Side-chain substitutions in a minibinder against an OmpW family protein

The site on this OmpW family protein posed a problem of mixed chemistry. It was assembled from loops, strands and a short helical stretch, where nonpolar side chains lay among polar groups and exposed backbone. A binder had to cover the nonpolar surface without leaving the polar groups short of hydrogen-bond partners.

Target sequence: MHVQTHPPFPIPRAIATAAMALFACGGAWAQKAGDIVLGAGWLRYAPRDRSTPLRFTSPVEQEVPGSGSSLSHADTLGLNAHYFLTDNWAIEGVFGIPPRLKLQGAGTLAGIGELGSARLYGPSLLAKYFFGQPTDKWRLAAGLGVTYAHFSDVQLTGGLQSTLGGALGLPAGASSTRAKIDSRFGPVFALGATYAFTDRLGLTLSVSYVHMKTKAKLTTYANGNAVATSESGLTLNPVVPFAYLTYKF

Starting binder, 66 residues: SNMSPEERKNFLALAQFPADYRLNVAKLYRKRIAEGKDSGLMRAIYRLLIIRIRASKPILEKLKAQ

Modelled complex:
Amino acid sequence: MHVQTHPPFPIPRAIATAAMALFACGGAWAQKAGDIVLGAGWLRYAPRDRSTPLRFTSPVEQEVPGSGSSLSHADTLGLNAHYFLTDNWAIEGVFGIPPRLKLQGAGTLAGIGELGSARLYGPSLLAKYFFGQPTDKWRLAAGLGVTYAHFSDVQLTGGLQSTLGGALGLPAGASSTRAKIDSRFGPVFALGATYAFTDRLGLTLSVSYVHMKTKAKLTTYANGNAVATSESGLTLNPVVPFAYLTYKF
Amino acid sequence: SNMSPEERKNFLALAQFPADYRLNVAKLYRKRIAEGKDSGLMRAIYRLLIIRIRASKPILEKLKAQ
């Protein structure tokens, strides 16, 4: 006697746990609550960014007048998973291939062109509410959660490196500058609509917004010694459209 | 050159800022050298600052006059 069609399962709890673990690898028997939905598709990171002027903090504290920067948009492969707690509530994890964001000079820094780039790791965890009923072909969804933004592989262009070293009178190649961008948590808000093609396959279009600010901190070295520091604030505030196909296990 | 007014303003600001910053750093380093709170690297940078300040002054005056 193996399969029951109504919760709770009549099978002893230890056997049911083992059976769910085994069938998690090969498929799902649970209906409604406990459903797992995986998604993959096109994700765009579209910053609504603002920067503060570049400011030297040592040896002398001084702002570069009218300086600024702007971020490029990036496209990547987005992945997500929904775990349904009820017919209307799910937990969503969002992740994907980390995009490389490029920073362009603006204002007095516009002549440099590209200032640098970094790879953004930005996983998100959301509580999602799905309007309507599981049998509906269309369901709207709204979500609230948190994103963690981590920047790695920070690269600075030769133009920016020469400008920072040149402010101390150092010739090209006599200095190097390294940058770190603070990791931050920020709230994420999402709206979406899903369309069911079949009982297992669907298409979702969603747009999210993350409220996110960070700071870039730069250190300029000569002969292995820190000789100057500078910083700039970065407001990211991305709008993130995400179009993905879904599969319900 | 055929710079727009905004492009010219940004060019002049970017040219003027290093001259101003170098003067301020040179003043700080001169004080530290006089107080004996210096290093060989600080003295080398100070000499480079003075060279750059002297070289840039007439060029900046010419650019501002245009």

All structures and outcomes described here came from computational prediction rather than measurement, and real binding may differ. Each trial was built on, and compared with, the best design so far, called the template.

Trial 1 introduced Y21R in the binder's first helix. Tyr21 had packed against target Phe56, Val60, Gln62 and Ala167 and hydrogen bonded to the backbone of Ser58 and Val60. In terms of predicted binding, Y21R was a large step backward. The variant had no reliable bound arrangement. In this sequence, a flexible, charged side chain apparently could not stand in for the aromatic ring.

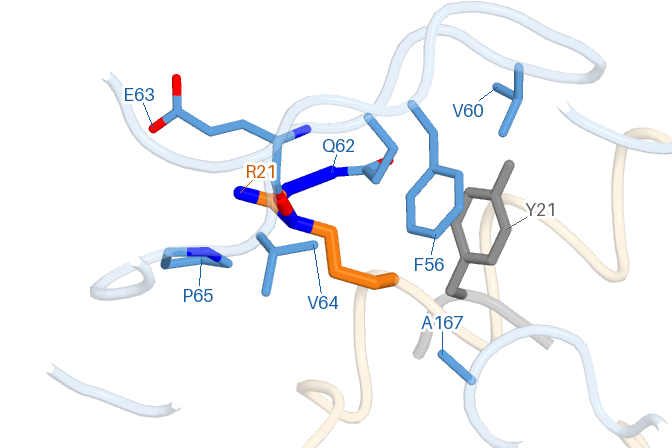
Y21R among target Phe56, Val60, Gln62 and Ala167, with the old side chain in gray, the new one in orange and target residues in blue. These views use one predicted model apiece and draw its polar contacts as dashes; the text goes by what most predictions agree on, which may be fewer bonds.

Trial 2 combined Y21E, at the same tyrosine, with L41Q in the second helix, where Leu41 had rested on target Asn225. Once both were in the sequence, predicted affinity was much lower, and the binder could not be placed with confidence. Glutamate lacks both the ring and a donor for backbone carbonyls, which may explain the loss, although L41Q could have contributed.

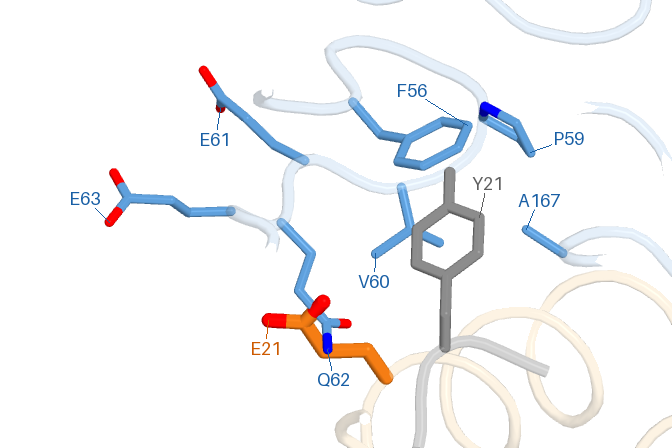
Y21E overlaid on the template's pose, near target Phe56, Val60, Gln62 and Ala167.

Trial 3 paired D20E with Y29M in the first helix. Asp20 had only grazed target Gln62, while Tyr29 had packed on Pro59. The modelled effect was a large impairment. Glu20 remained marginal, Met29 made no lasting contact, and binder Val25 lost its packing on target Leu168. Aromatic rings stack well on proline, so removing the tyrosine was the likelier cause, but the substitutions were not separated.

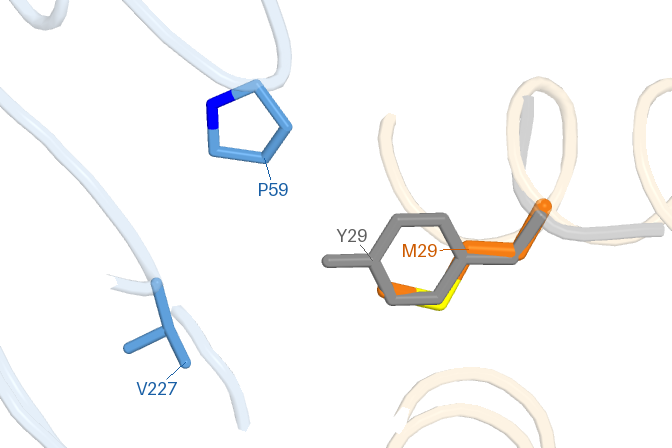
Y29M with target Pro59 and Val227.

Trial 4 tested R22H, at a first-helix arginine that had hydrogen bonded to the backbone of target Gly166. After R22H, the binder was predicted to bind about as before. His22 kept that bond, added one to the Gly169 backbone and packed on Ala167, Leu168 and Gly169. The extra contacts did not account for the flat result, and the starting design remained the template.

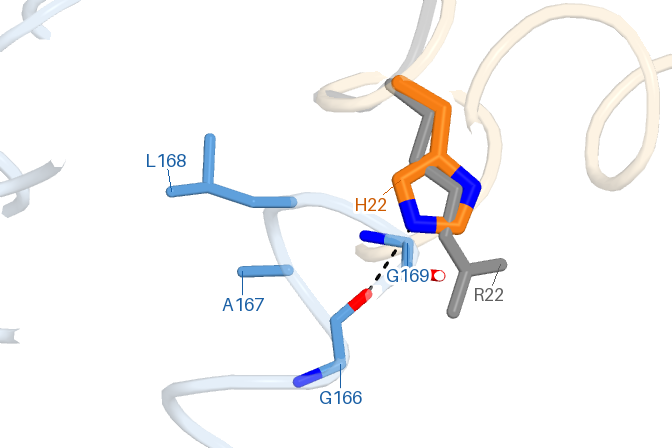
R22H beside target Gly166, Ala167, Leu168 and Gly169.

Trial 5 made A13T in the first helix, where Ala13 had hardly reached target Thr108. For predicted binding, A13T was an improvement over the template. Thr13 packed on both Pro65 and Thr108, suggesting that its small, branched side chain filled a gap between two target loops that alanine had left open. This variant became the template.

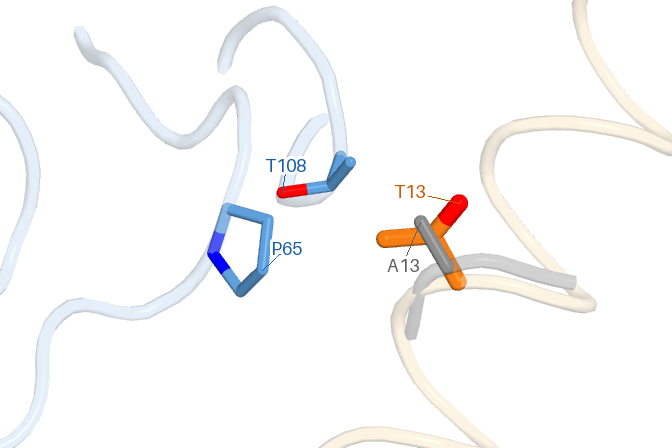
A13T with target Pro65 and Thr108.

Trial 6 applied Y21R to the Thr13 template, in which Tyr21 still lay against target Phe56, Val60, Gln62 and Ala167 and bonded to the Ser58 and Val60 backbone. With arginine in place, expected affinity fell sharply. No dependable complex emerged, so the added packing at position 13 was evidently not enough to offset the exchange.

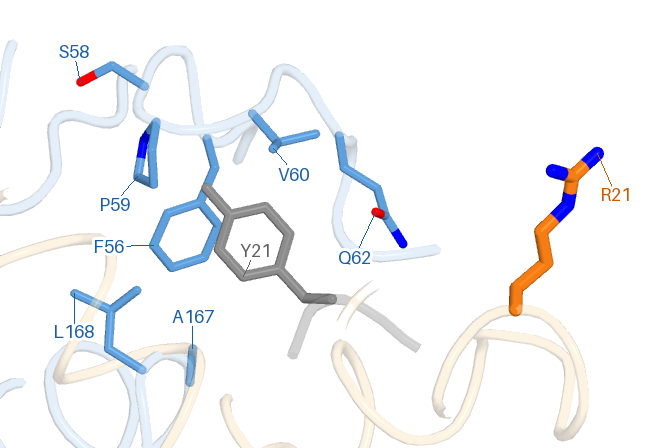
Y21R overlaid on the template's pose, near target Phe56, Ser58, Val60, Gln62 and Ala167.

Trial 7 introduced L28M, at a first-helix leucine that had packed on target Pro59 and Val60. The prediction was a probable impairment. Met28 reached the same residues, but binder Phe17 lost contact with target Glu63. The more flexible methionine may have seated the helix less firmly than branched leucine, and Leu28 was retained.

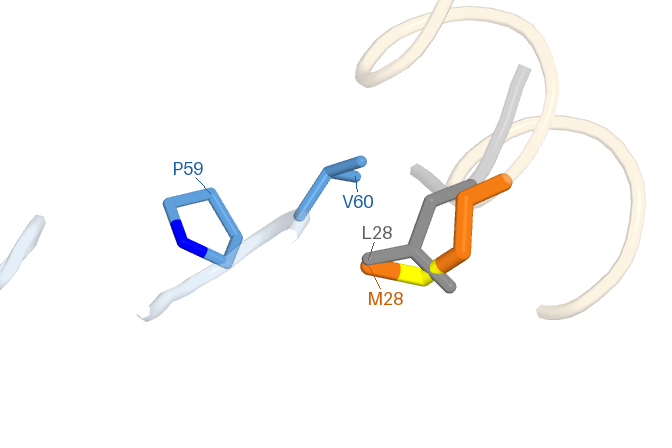
L28M against target Pro59 and Val60.

Trial 8 combined Y21R with R22H, changing both the tyrosine in the pocket by target Phe56 and the arginine bonded to the Gly166 backbone. After these substitutions, the binder was predicted to bind far more loosely, although a bound arrangement was obtained. Arg21 preserved the tyrosine's backbone bonds and its packing, except on Val60, and His22 bonded to Gly166 and Gly169. Elsewhere, binder Phe17, Ile45 and Leu49 lost their contacts with target Glu63, Val227 and Leu168, respectively. Arginine could therefore occupy the pocket, but here seemingly at the expense of the wider fit.

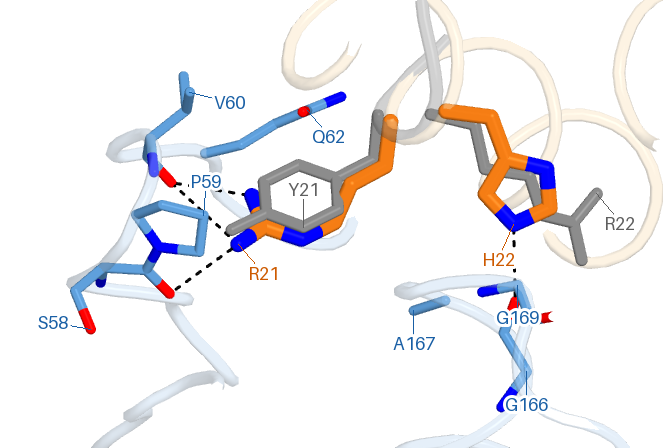
Y21R and R22H with target Ser58, Val60, Gln62, Gly166, Ala167 and Gly169.

Trial 9 joined Y21R, again replacing the ring beside target Phe56, to A34K, at a first-helix alanine with no regular target contact. In modelled binding, the pair was a large step backward, and the binder's position was uncertain. The result resembled Y21R alone, so a lysine away from the interface appeared to offer no compensation.

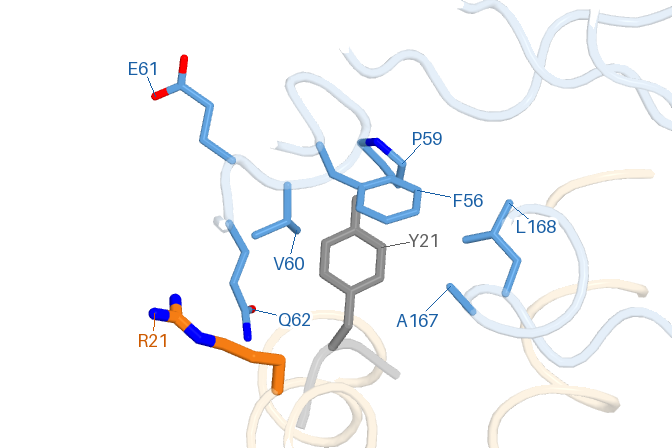
Y21R overlaid on the template's pose, near target Phe56, Pro59, Val60, Gln62 and Ala167.

Trial 10 combined P18M with Y21R. Pro18, roughly a helical turn before the pocket-filling Tyr21, had only brushed target Ala167. Once both were in the sequence, predicted affinity was much higher. Met18 packed along the target helix at Thr163, Gly166 and Ala167. Arg21 packed on Phe56, Gln62 and Ala167, kept the backbone bonds to Ser58 and Val60, and also hydrogen bonded to Gln62. Binder Asn24 gained packing on Gln62, while Val25 lost contact with Val60 and Arg52 lost its bond to the Gly169 backbone.

This variant differed from that of trial 6 only by P18M, so methionine made the difference when Arg21 was present. It probably supplied nonpolar anchoring, and replacing proline may also have steadied the binder helix by restoring a backbone NH. Because P18M was not tested with Tyr21, it remained unknown whether arginine itself was an advantage. Both substitutions joined Thr13 in the template.

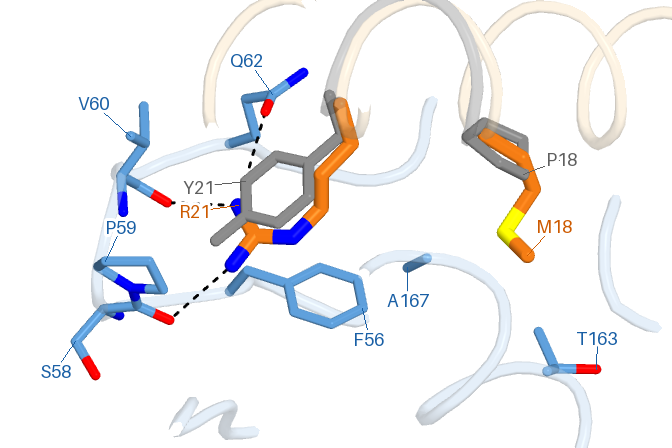
P18M and Y21R with target Phe56, Ser58, Val60, Gln62, Thr163 and Ala167.

Trial 11 tested A19L, at a first-helix position that had not engaged the target. The computed effect was a probable wash. Leu19 also stayed clear of the target, so its larger nonpolar surface presumably had nothing there to cover. It was not carried forward.

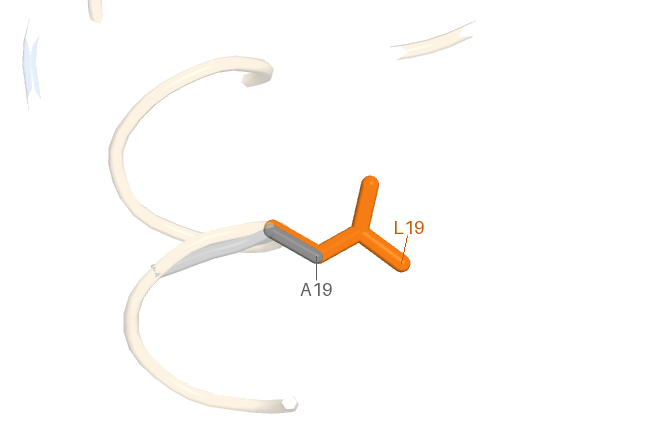
A19L, with no target residue near enough to be drawn.

Trial 12 made D38S in the loop between the binder helices, where Asp38 had no persistent target contact. After D38S, the binder was expected to bind much as before. Ser38 made no lasting contact either, although binder Leu41 gained packing on target Ala222. That peripheral gain seemed to matter little, and the template stood.

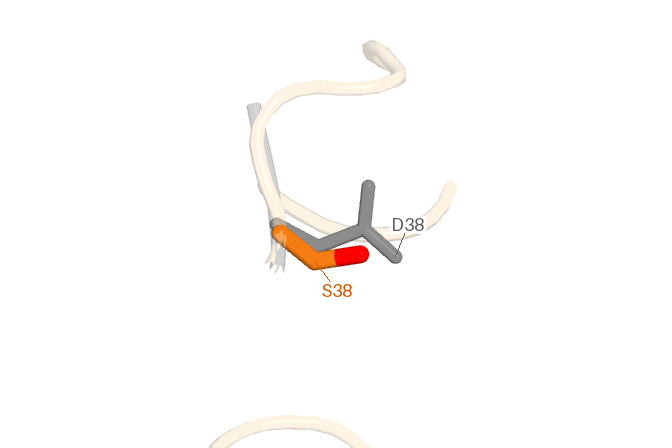
D38S, with no target residue within drawing range.

Trial 13 introduced R54K in the second helix, where Arg54 had lain off the interface. For predicted binding, R54K was neither a gain nor a loss. Lys54 kept the positive charge and likewise did not engage the target, which probably explained the indifference. Arg54 was kept.

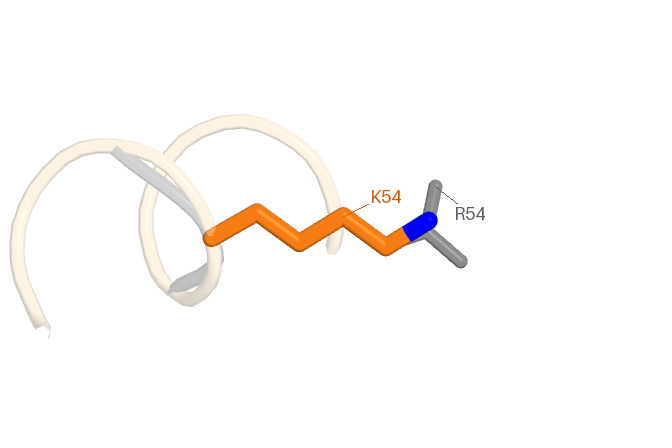
R54K, with no target residue close enough to show.

Trial 14 paired L14K with R21E in the first helix. Leu14 had lightly touched target Val64, Thr108 and Leu109, while Arg21 had filled the Phe56 pocket and bonded to Ser58, Val60 and Gln62. With both substitutions, computed affinity was much lower, and no trustworthy placement was found. Glutamate could not donate hydrogen bonds as tyrosine and arginine could, and Lys14 brought a charge near nonpolar residues. Either may have been responsible.

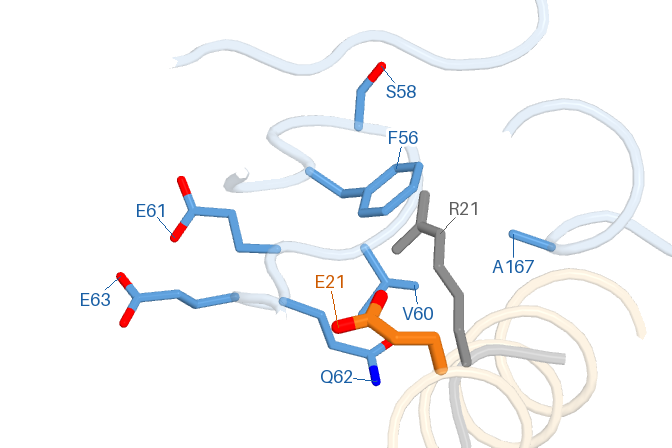
R21E overlaid on the template's pose, near target Phe56, Ser58, Val60, Gln62 and Ala167.

Trial 15 combined F17L with Y29L in the first helix. Phe17 had spread across target Phe56, Gln62, Glu63, Val64 and Pro65, and Tyr29 had rested on Pro59. The predicted effect was a severe impairment, with no well-defined binding mode. Leucine is nonpolar but lacks the broad, flat face that these rings probably presented to the target. The share of each substitution was unresolved.

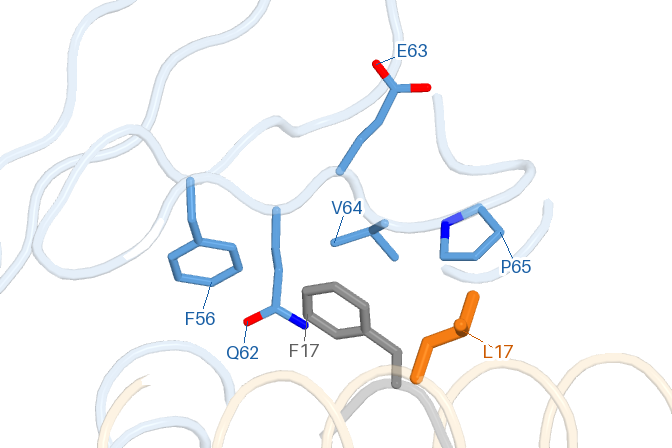
F17L overlaid on the template's pose, with target Phe56, Gln62, Glu63, Val64 and Pro65.

Trial 16 paired V25I in the first helix with R52S in the second. Val25 had packed on target Pro59 and Leu168, and Arg52 on Gly169. After both substitutions, the binder was predicted to bind about as before. Ile25 kept Pro59 but lost Leu168, and Ser52 still contacted Gly169. Both positions appeared tolerant, unless opposite effects cancelled, and neither substitution was adopted.

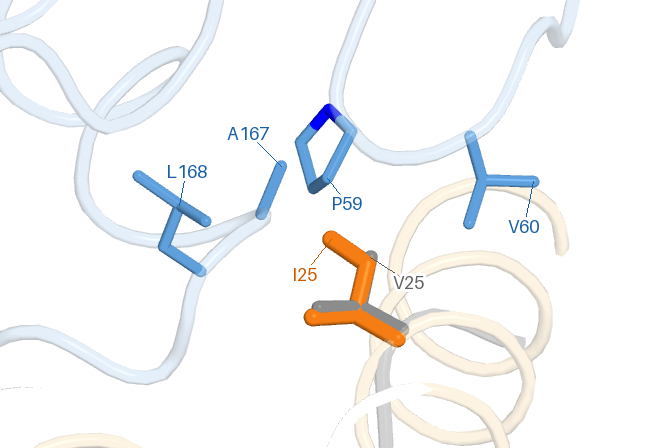
V25I with target Pro59, Val60, Ala167 and Leu168.

Trial 17 combined F17L with M18Y. Phe17 had covered target Phe56 and the loop from Gln62 to Pro65, and Met18 had lain along Thr163, Gly166 and Ala167. In terms of predicted binding, the pair was a large step backward, and the complex could not be modelled reliably. Sharing F17L with trial 15 pointed to the missing ring, but a bulky tyrosine may also have fitted poorly against the target helix.

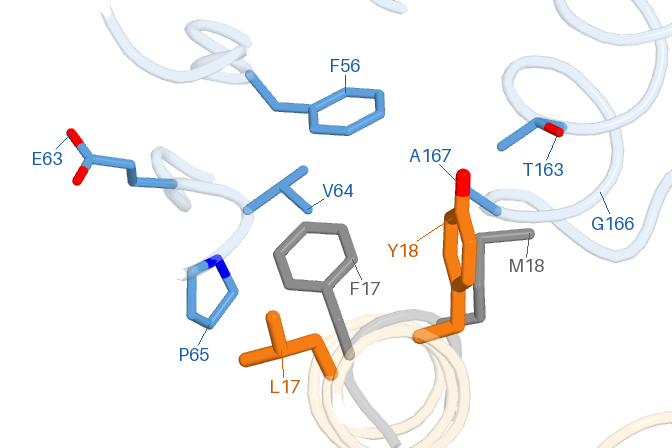
M18Y and F17L overlaid on the template's pose, near target Phe56, Val64, Pro65, Thr163, Gly166 and Ala167.

The best design overall was that of trial 10, carrying A13T, P18M and Y21R. Its interface was modelled with confidence, and it was predicted to bind far better than the starting design.

Final binder: SNMSPEERKNFLTLAQFMADRRLNVAKLYRKRIAEGKDSGLMRAIYRLLIIRIRASKPILEKLKAQ

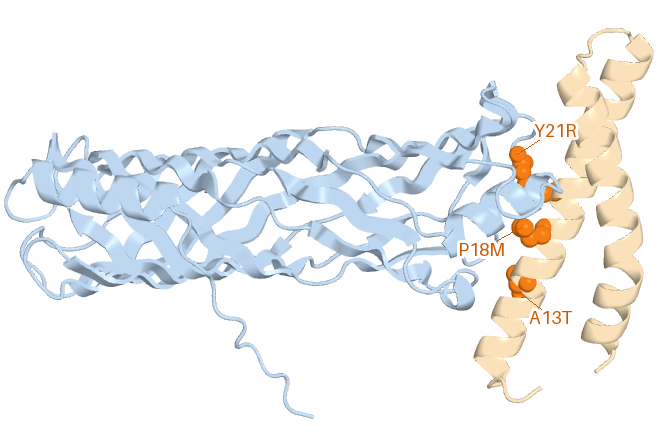
The whole final complex, with the target in pale blue, the binder in pale orange and the side chains changed by A13T, P18M and Y21R as orange spheres.

The predictions favored an interface carried mainly by the binder's first helix. They favored a small, branched threonine at position 13 between target Pro65 and Thr108, and a flexible, nonpolar methionine at 18 against Thr163, Gly166 and Ala167. Position 21 suited a long side chain able to pack on Phe56 and donate hydrogen bonds to the Ser58 and Val60 backbone. Tyrosine served there alongside Pro18, whereas arginine was favored only with Met18. Leucine was preferred to methionine at 28, on Pro59 and Val60. The aromatic rings at 17 and 29 appeared worth keeping, although they were replaced only in paired substitutions.

Binder Asn10 and either arginine or histidine at 22 supplied further hydrogen bonds to target backbone, and Leu41, Ile45 and Leu49 added packing from the second helix. The predictions disfavored Arg21 without Met18, as well as every variant that had Glu21 or lacked Phe17 or Tyr29. They offered no reward for the substitutions at positions 19, 38 and 54, which lay away from the target.